# A minibinder for a Chloroflexota NUDIX hydrolase

The target was a NUDIX hydrolase from Chloroflexota.

Target sequence: MKRKVAAFILRTNPSGVPEMLFHAFVTDPTLPWRLPGGGIEDGEAPEQALYRELREETGLVDLQFIRKLGVQSYYKPYIRADVERHDYLLRASGELPDRWEHQVQGNGADADDIFGFHWLDARHLAGIDEEHRPYLTPDYIPELFKVEQS

Starting binder sequence: MEELREELKRLIEERHPPDSADYRLVMHRADKHADKAFDALERKPGISEEGQEAFIEKLVDILEDGGNIDELKEFLEKQ

Co-folded model of the target and the binder:
């Protein structure tokens, strides 16, 4: 059993359209884009892992917790292990850049890599990695698919 | 060191088609971590050939999962 967290981070652009935060690998653009997140360490609660990964991978500090989306279970064939992923919905507060780069901190397999952060709306999700893309649906994360009225 | 790197690459290729996104991700992570991991392995006194093979398998598991590289240190302590 591998335990992980994933951060579904929303903002609303000036036209009222919801967007979600993803990262590219700056030094290898052939890799699919991913949500922020990672493994839960021994003795670590899922919420502790969430904020640790956010600090390490994104550099963001002003994220508003909205709700837990759920806990998903699936099998990863190449590691021959079940995954238990805790999914959290967060909202960016204040104005954030449309793009930035961040050097990953910590001791994970991506440490010292450089992530490039981008906001995508619901029309632009085709390039997202296979582990997360099936969950980017109106049923699972309706907030990404509803334009807010001003 | 070169023999260890060749064994690592062979194991990754056995598990992942070379044209797959998974292969590219695991190789990307391997390029970052392999030298440090193998330096630690070479400093371990008395490690058996079986222990060395198990270490390389553990390294690949971590690279595939995106896990914590520090688990290799714990693994070596048990060898």
């Amino acid at each position: 059993m591998k335990r992980k967290v994933a951060a579904f981070i929303l903002r609303t652009n000036p036209s009222g359209v919801p967007e979600m935060l993803f990262h590219a690998f700056v030094t290898d653009p052939t890799l699919p884009w991913r949500l922020p997140g990672g493994g839960i360490e021994d003795g670590e609660a899922p919420e502790q892992a969430l904020y640790r990964e956010l600090r390490e991978e994104t550099g963001l500090v002003d994220l508003q917790f909205i709700r837990k989306l759920g806990v998903q279970s699936y099998y990863k064939p190449y590691i021959r292990a079940d995954v238990e992923r805790h999914d959290y919905l967060l909202r960016a507060s204040g104005e954030l850049p449309d793009r930035w780069e961040h050097q990953v901190q910590g001791n994970g397999a991506d440490a010292d890599d450089i992530f490039g952060f981008h906001w995508l709306d619901a029309r632009h999700l085709a390039g997202i990695d296979e582990e997360h893309r099936p969950y980017l649906t109106p049923d699972y994360i309706p907030e990404l698919f509803k334009v807010e009225q001003s | 060191m070169e023999e260890l790197r060749e064994e690592l690459k062979r194991l990754i290729e056995e598990r992942h088609p070379p044209d797959s996104a998974d292969y590219r991700l695991v190789m990307h992570r391997a390029d970052k971590h392999a030298d440090k991991a193998f330096d630690a392995l070479e400093r371990k006194p008395g490690i058996s050939e079986e222990g060395q093979e198990a270490f390389i398998e553990k390294l690949v598991d971590i690279l595939e999962d995106g896990g914590n590289i520090d688990e290799l240190k714990e693994f070596l302590e048990k060898q």

Every structure and binding effect described here was predicted by computation, and none was measured at the bench.

## Helix 2 and the target's loops

We began with the binder substitutions R29N, K32E, I62A and F75Y. R29 had formed a salt bridge with target D110, and K32 had hydrogen-bonded to the backbone of target A111 and rested on D113. I62 had grazed target A109, while F75 had no lasting contact.

The result was a large predicted loss, so the starting design remained the template, our best design so far. The mutant could not be placed reliably. Removing positive charge beside an acidic loop was a plausible cause, though no single substitution could be blamed.

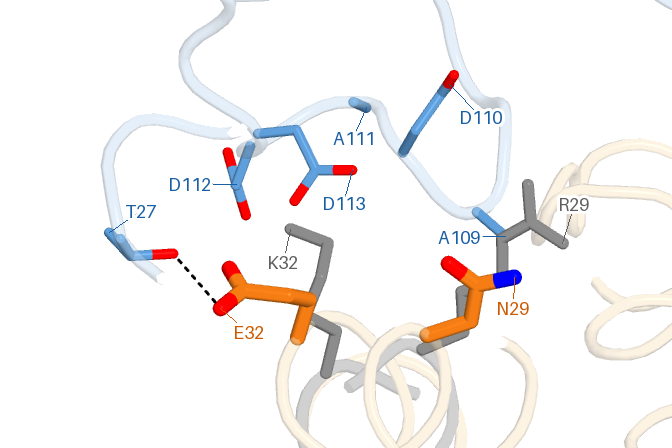
Binder K32E and R29N are shown with target T27 and A109 through D113, with old side chains gray, new ones orange and target residues blue. In every panel, a dashed line is a polar contact in that particular model; a bond that most other predictions lack is treated as absent in the text.

The next mutant paired K32E with R24N, replacing an arginine that had hydrogen-bonded to the backbone of target T30. Predicted affinity was far lower, and again no trustworthy pose emerged. Suspicion fell on the shared glutamate, which target D113 might repel, but asparagine may also have been too short to reach T30.

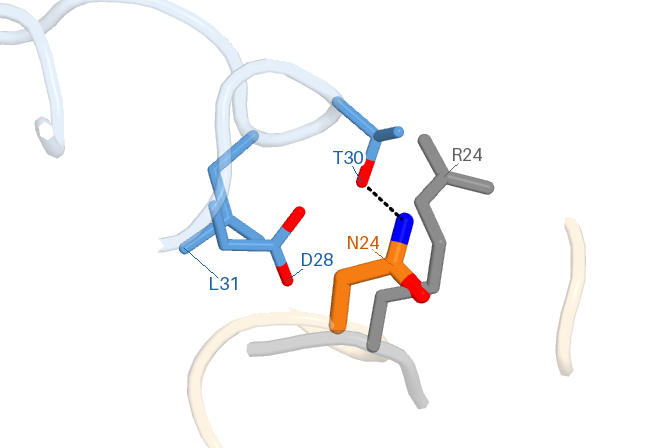
R24N is shown with target D28, T30 and L31.

L25F replaced a leucine that lay against target F25 and L31. Predicted affinity was essentially unchanged, and the template stayed. The new ring also reached target P32 and R34, while binder D70 lost touch with target N107. The site apparently had room for more bulk without rewarding it.

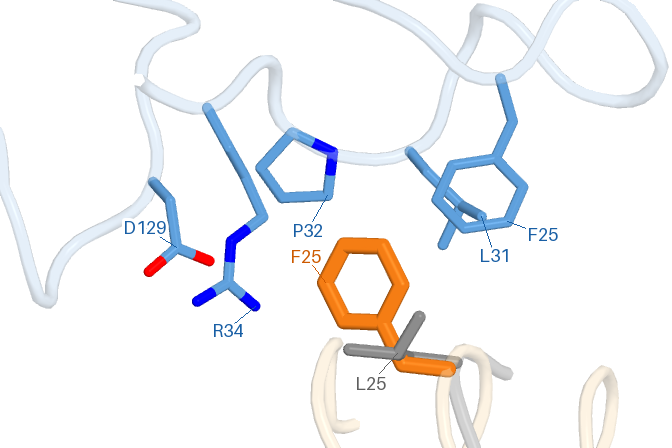
L25F is shown with target F25, L31, P32, R34 and D129.

D22A removed an aspartate that leaned on target Y78. This brought a predicted gain, and the mutant became the template. Alanine still touched Y78, and binder R24 acquired a salt bridge to target D28. A small nonpolar group probably suited the aromatic ring better than a carboxylate, which is costly to strip of water.

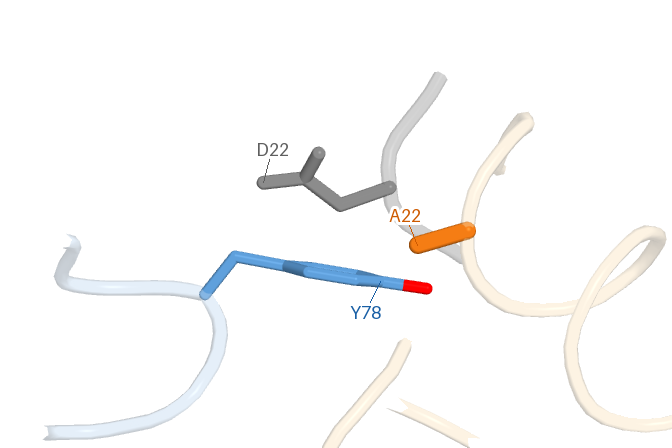
D22A is shown with target Y78.

## Helices 2 and 3 and their neighbours

We then came to H33N, V60A, G66A and D70N together. H33 had touched target A109 and hydrogen-bonded to its backbone, and D70 had originally hydrogen-bonded to target N107. G66 had brushed target G108 and A109, and V60 had no steady partner.

Predicted affinity increased, and all four were carried forward. N33 kept the backbone hydrogen bond, A66 met target D110, N70 rested on N107, and A60 had no steady partner either. Closer packing along this loop may have helped, but the credit could not be divided.

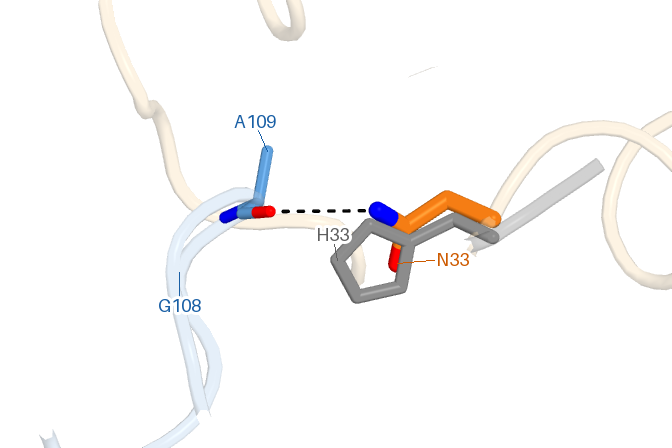
H33N is shown with target G108 and A109.

L25V and E64R altered the leucine on target F25 and L31 and a glutamate lying against target Y78 and I79. This mutant was expected to be a weaker binder and was set aside. Valine retained the leucine's partners, and arginine added a hydrogen bond to the Y78 backbone, but binder R24 lost its bridge to target D28. Valine's poor fit in helices, or positive charge near target K76, might have outweighed the new bond.

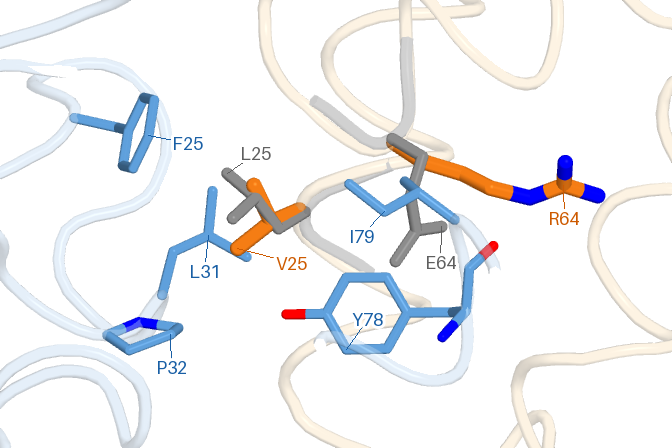
L25V and E64R are shown with target F25, L31, P32, Y78 and I79, with the old binder laid onto the new pose.

K32W and D61W came next. K32 had been bonded to the backbone of target A111 and salt-bridged to D113, while D61 had touched target I79. Predicted affinity decreased sharply, and the template was retained. No dependable pose was found. Tryptophan could not supply the lysine's charge, and either ring may have crowded the interface.

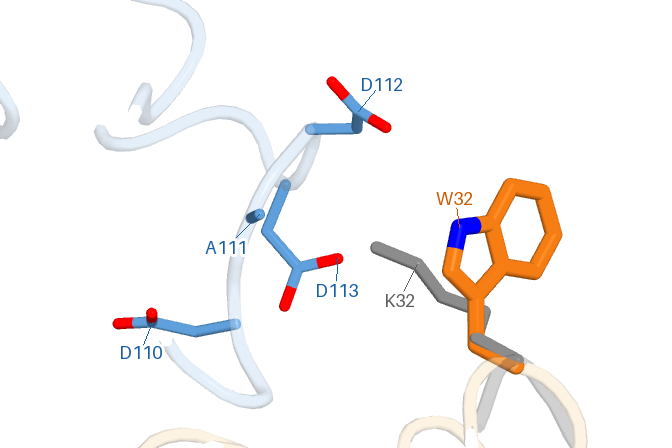
K32W is shown with target D110 through D113, with the mutant laid onto the earlier design's pose.

D61E and E64D lengthened the acid touching target I79 and shortened the one touching both Y78 and I79. The pair gave a predicted loss and was dropped. E61 still met I79, but D64 reached only Y78. With charge conserved, side-chain length seemed to matter, though either position could have been responsible.

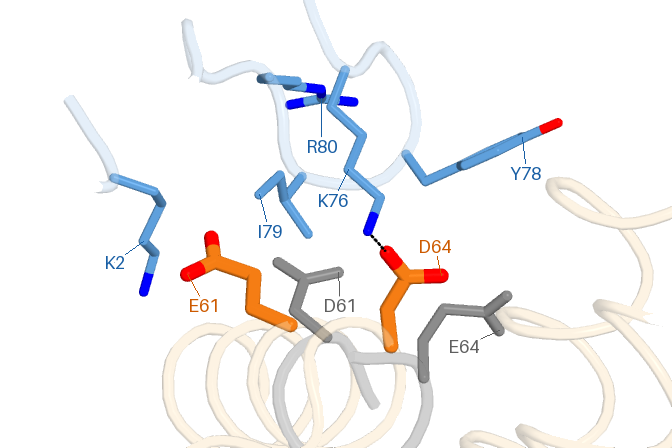
D61E and E64D are shown with target K2, K76, Y78, I79 and R80.

A21G was combined with the reversion N33H. A21 had sat against target L31, and N33 had hydrogen-bonded to the backbone of target A109. Predicted affinity was much lower, so neither was kept. Histidine preserved the hydrogen bond, but glycine only skimmed target D28 and L31. Losing the methyl group may have weakened both the packing and the helix.

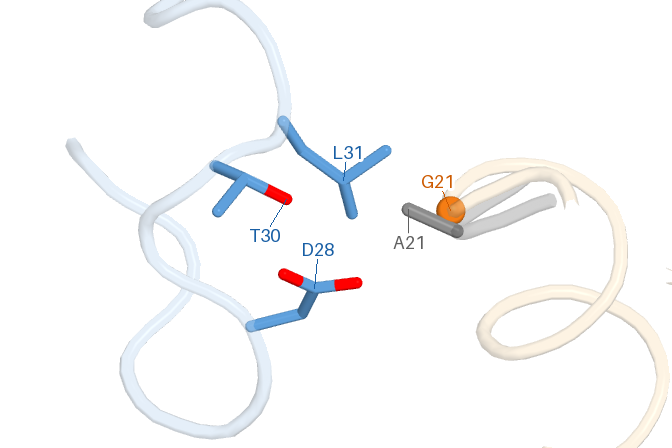
A21G is shown with target D28, T30 and L31.

Another mutant carried R24L, N33H, E57R and E64D. R24 and E57 had formed salt bridges with target D28 and R80, respectively. N33 had bonded to target A109, and E64 had lain on target Y78 and I79.

These substitutions were expected to reduce affinity greatly, leaving the template in place. H33 kept its bond, but L24 scarcely reached target L31, R57 had no stable partner, and D64 touched only I79. The broken salt bridges offered a likely explanation.

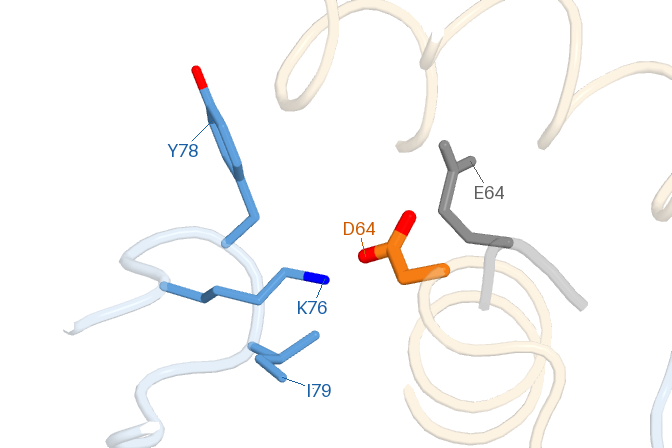
E64D is shown with target K76, Y78 and I79.

E57R and D61E reappeared alongside I62T and E74R. E57 had paired with target R80, D61 had touched I79, I62 had grazed A109, and E74 had sat near the like-charged target D42. A large predicted loss followed, and the mutant was discarded. E61 gained a salt bridge to target K2 and T62 still grazed A109, but neither arginine found a lasting partner. Reversing the charge opposite R80 was again a suspect, though never tested alone.

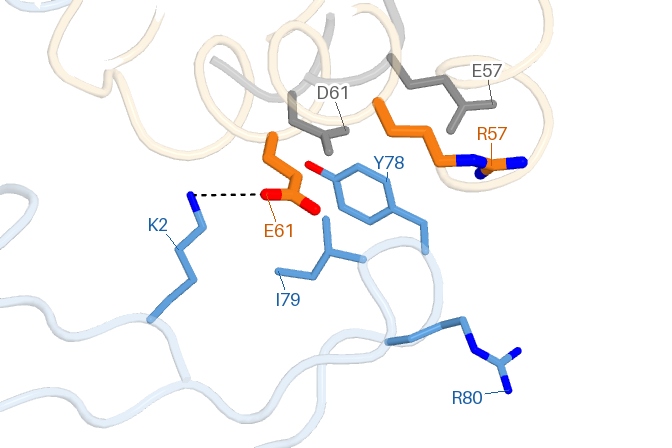
D61E and E57R are shown with target K2, Y78, I79 and R80.

A21V enlarged the alanine resting on target L31. The mutant was expected to be a far weaker binder and was not adopted. Valine touched the same residue, so the contacts did not explain the result. Its branched side chain may have fitted the gap or the helix poorly, and, like glycine, it is less at home in a helix than alanine.

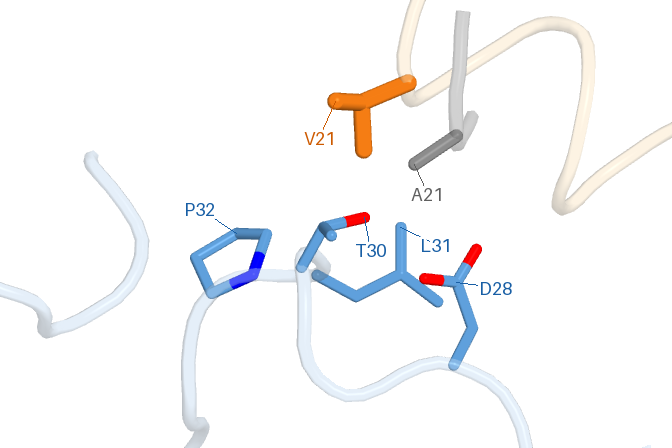
A21V is shown with target D28, T30, L31 and P32.

## Around target N107

N70E put a charge on the side chain lying against target N107. Predicted affinity decreased, and asparagine stayed. Glutamate still touched N107, but binder N68 lost its hydrogen bond to target E41. The longer, charged group may have disturbed this neighbouring contact.

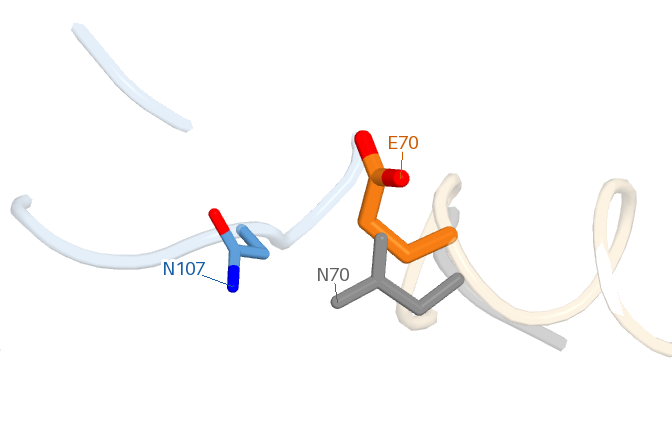
N70E is shown with target N107.

N70F offered target N107 an aromatic ring in place of the same asparagine. Here there was a large predicted loss, and the template stood. The pose was too uncertain to interpret. Together with the glutamate result, this suggested a preference for a compact polar residue.

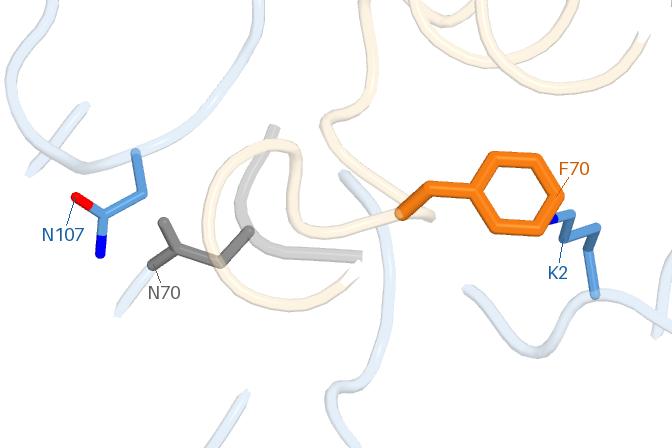
N70F is shown with target K2 and N107, with the mutant laid onto the earlier design's pose.

N68E replaced the loop asparagine that hydrogen-bonded to target E41. Predicted affinity fell steeply, and the substitution was rejected. Glutamate touched target N107 but also sat close to E41, probably exchanging a hydrogen bond for repulsion.

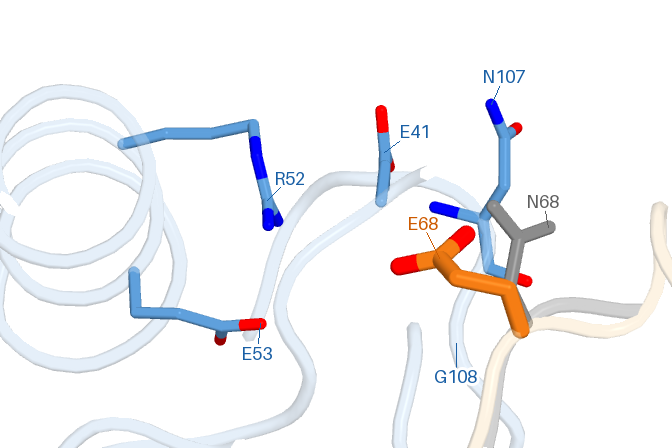
N68E is shown with target E41, R52, E53, N107 and G108.

## Target Y78 and D113

R15Y and K32R changed two basic residues. R15 had touched target Y78 and bonded to its backbone, close to the like-charged target R80. K32 had bonded to the backbone of target A111 and paired with D113.

The pair was expected to enhance affinity, and the mutant became the template. Y15 rested on Y78, giving up the hydrogen bond but removing the charge near R80. R32 kept the lysine's interactions, packed against D113 and also bonded to the backbone of target A109. Relieved repulsion or arginine's extra hydrogen-bond donors could have helped, but neither substitution was isolated.

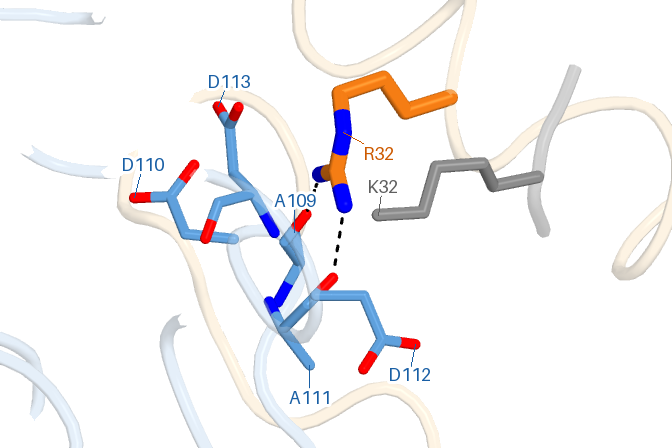
K32R is shown with target A109 through D113.

## What the target wants

That last mutant was the best overall, carrying R15Y, D22A, K32R, H33N, V60A, G66A and D70N. Its modelled interface was confident, and its predicted affinity was far higher than at the start.

Final binder sequence: MEELREELKRLIEEYHPPDSAAYRLVMHRADRNADKAFDALERKPGISEEGQEAFIEKLADILEDAGNINELKEFLEKQ

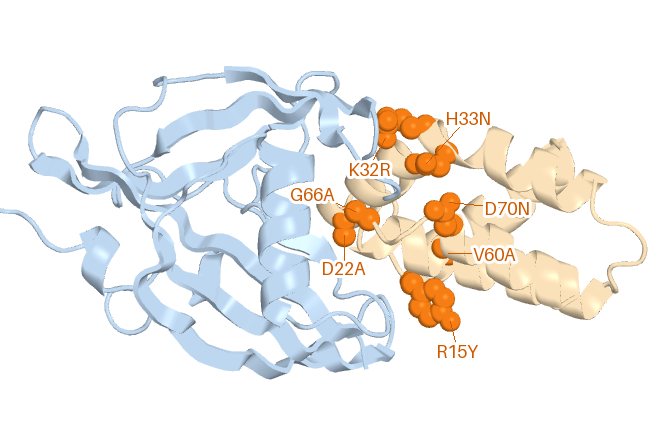
The final complex is shown with the target pale blue, the binder pale orange and side chains that differ from the start as orange spheres.

The predictions favored positive charge and hydrogen-bond donors facing the target's A109 to D113 loop, supplied by binder R29, R32, H28 and N33. Binder G67 and I69 added backbone hydrogen bonds to target A109 and N107. Compact amides were preferred at binder positions 68 and 70.

Against target F25, L31 and P32, the models favored alanine at binder position 21 and leucine or phenylalanine at 25, with R24 reaching target D28 or T30. Near target Y78, they favored alanine over aspartate at 22 and accepted tyrosine at 15. On helix 3, they supported keeping acids: E57 for target R80, and E64 and D65 for target K76 and K4.

The clearest things to avoid, by prediction, were valine at binder position 21, glutamate at 68, and glutamate or phenylalanine at 70. Glutamate or tryptophan at 32, glycine at 21, arginine at 57 and replacements for R24 or E64 also accompanied predicted losses, but only in combination with other substitutions.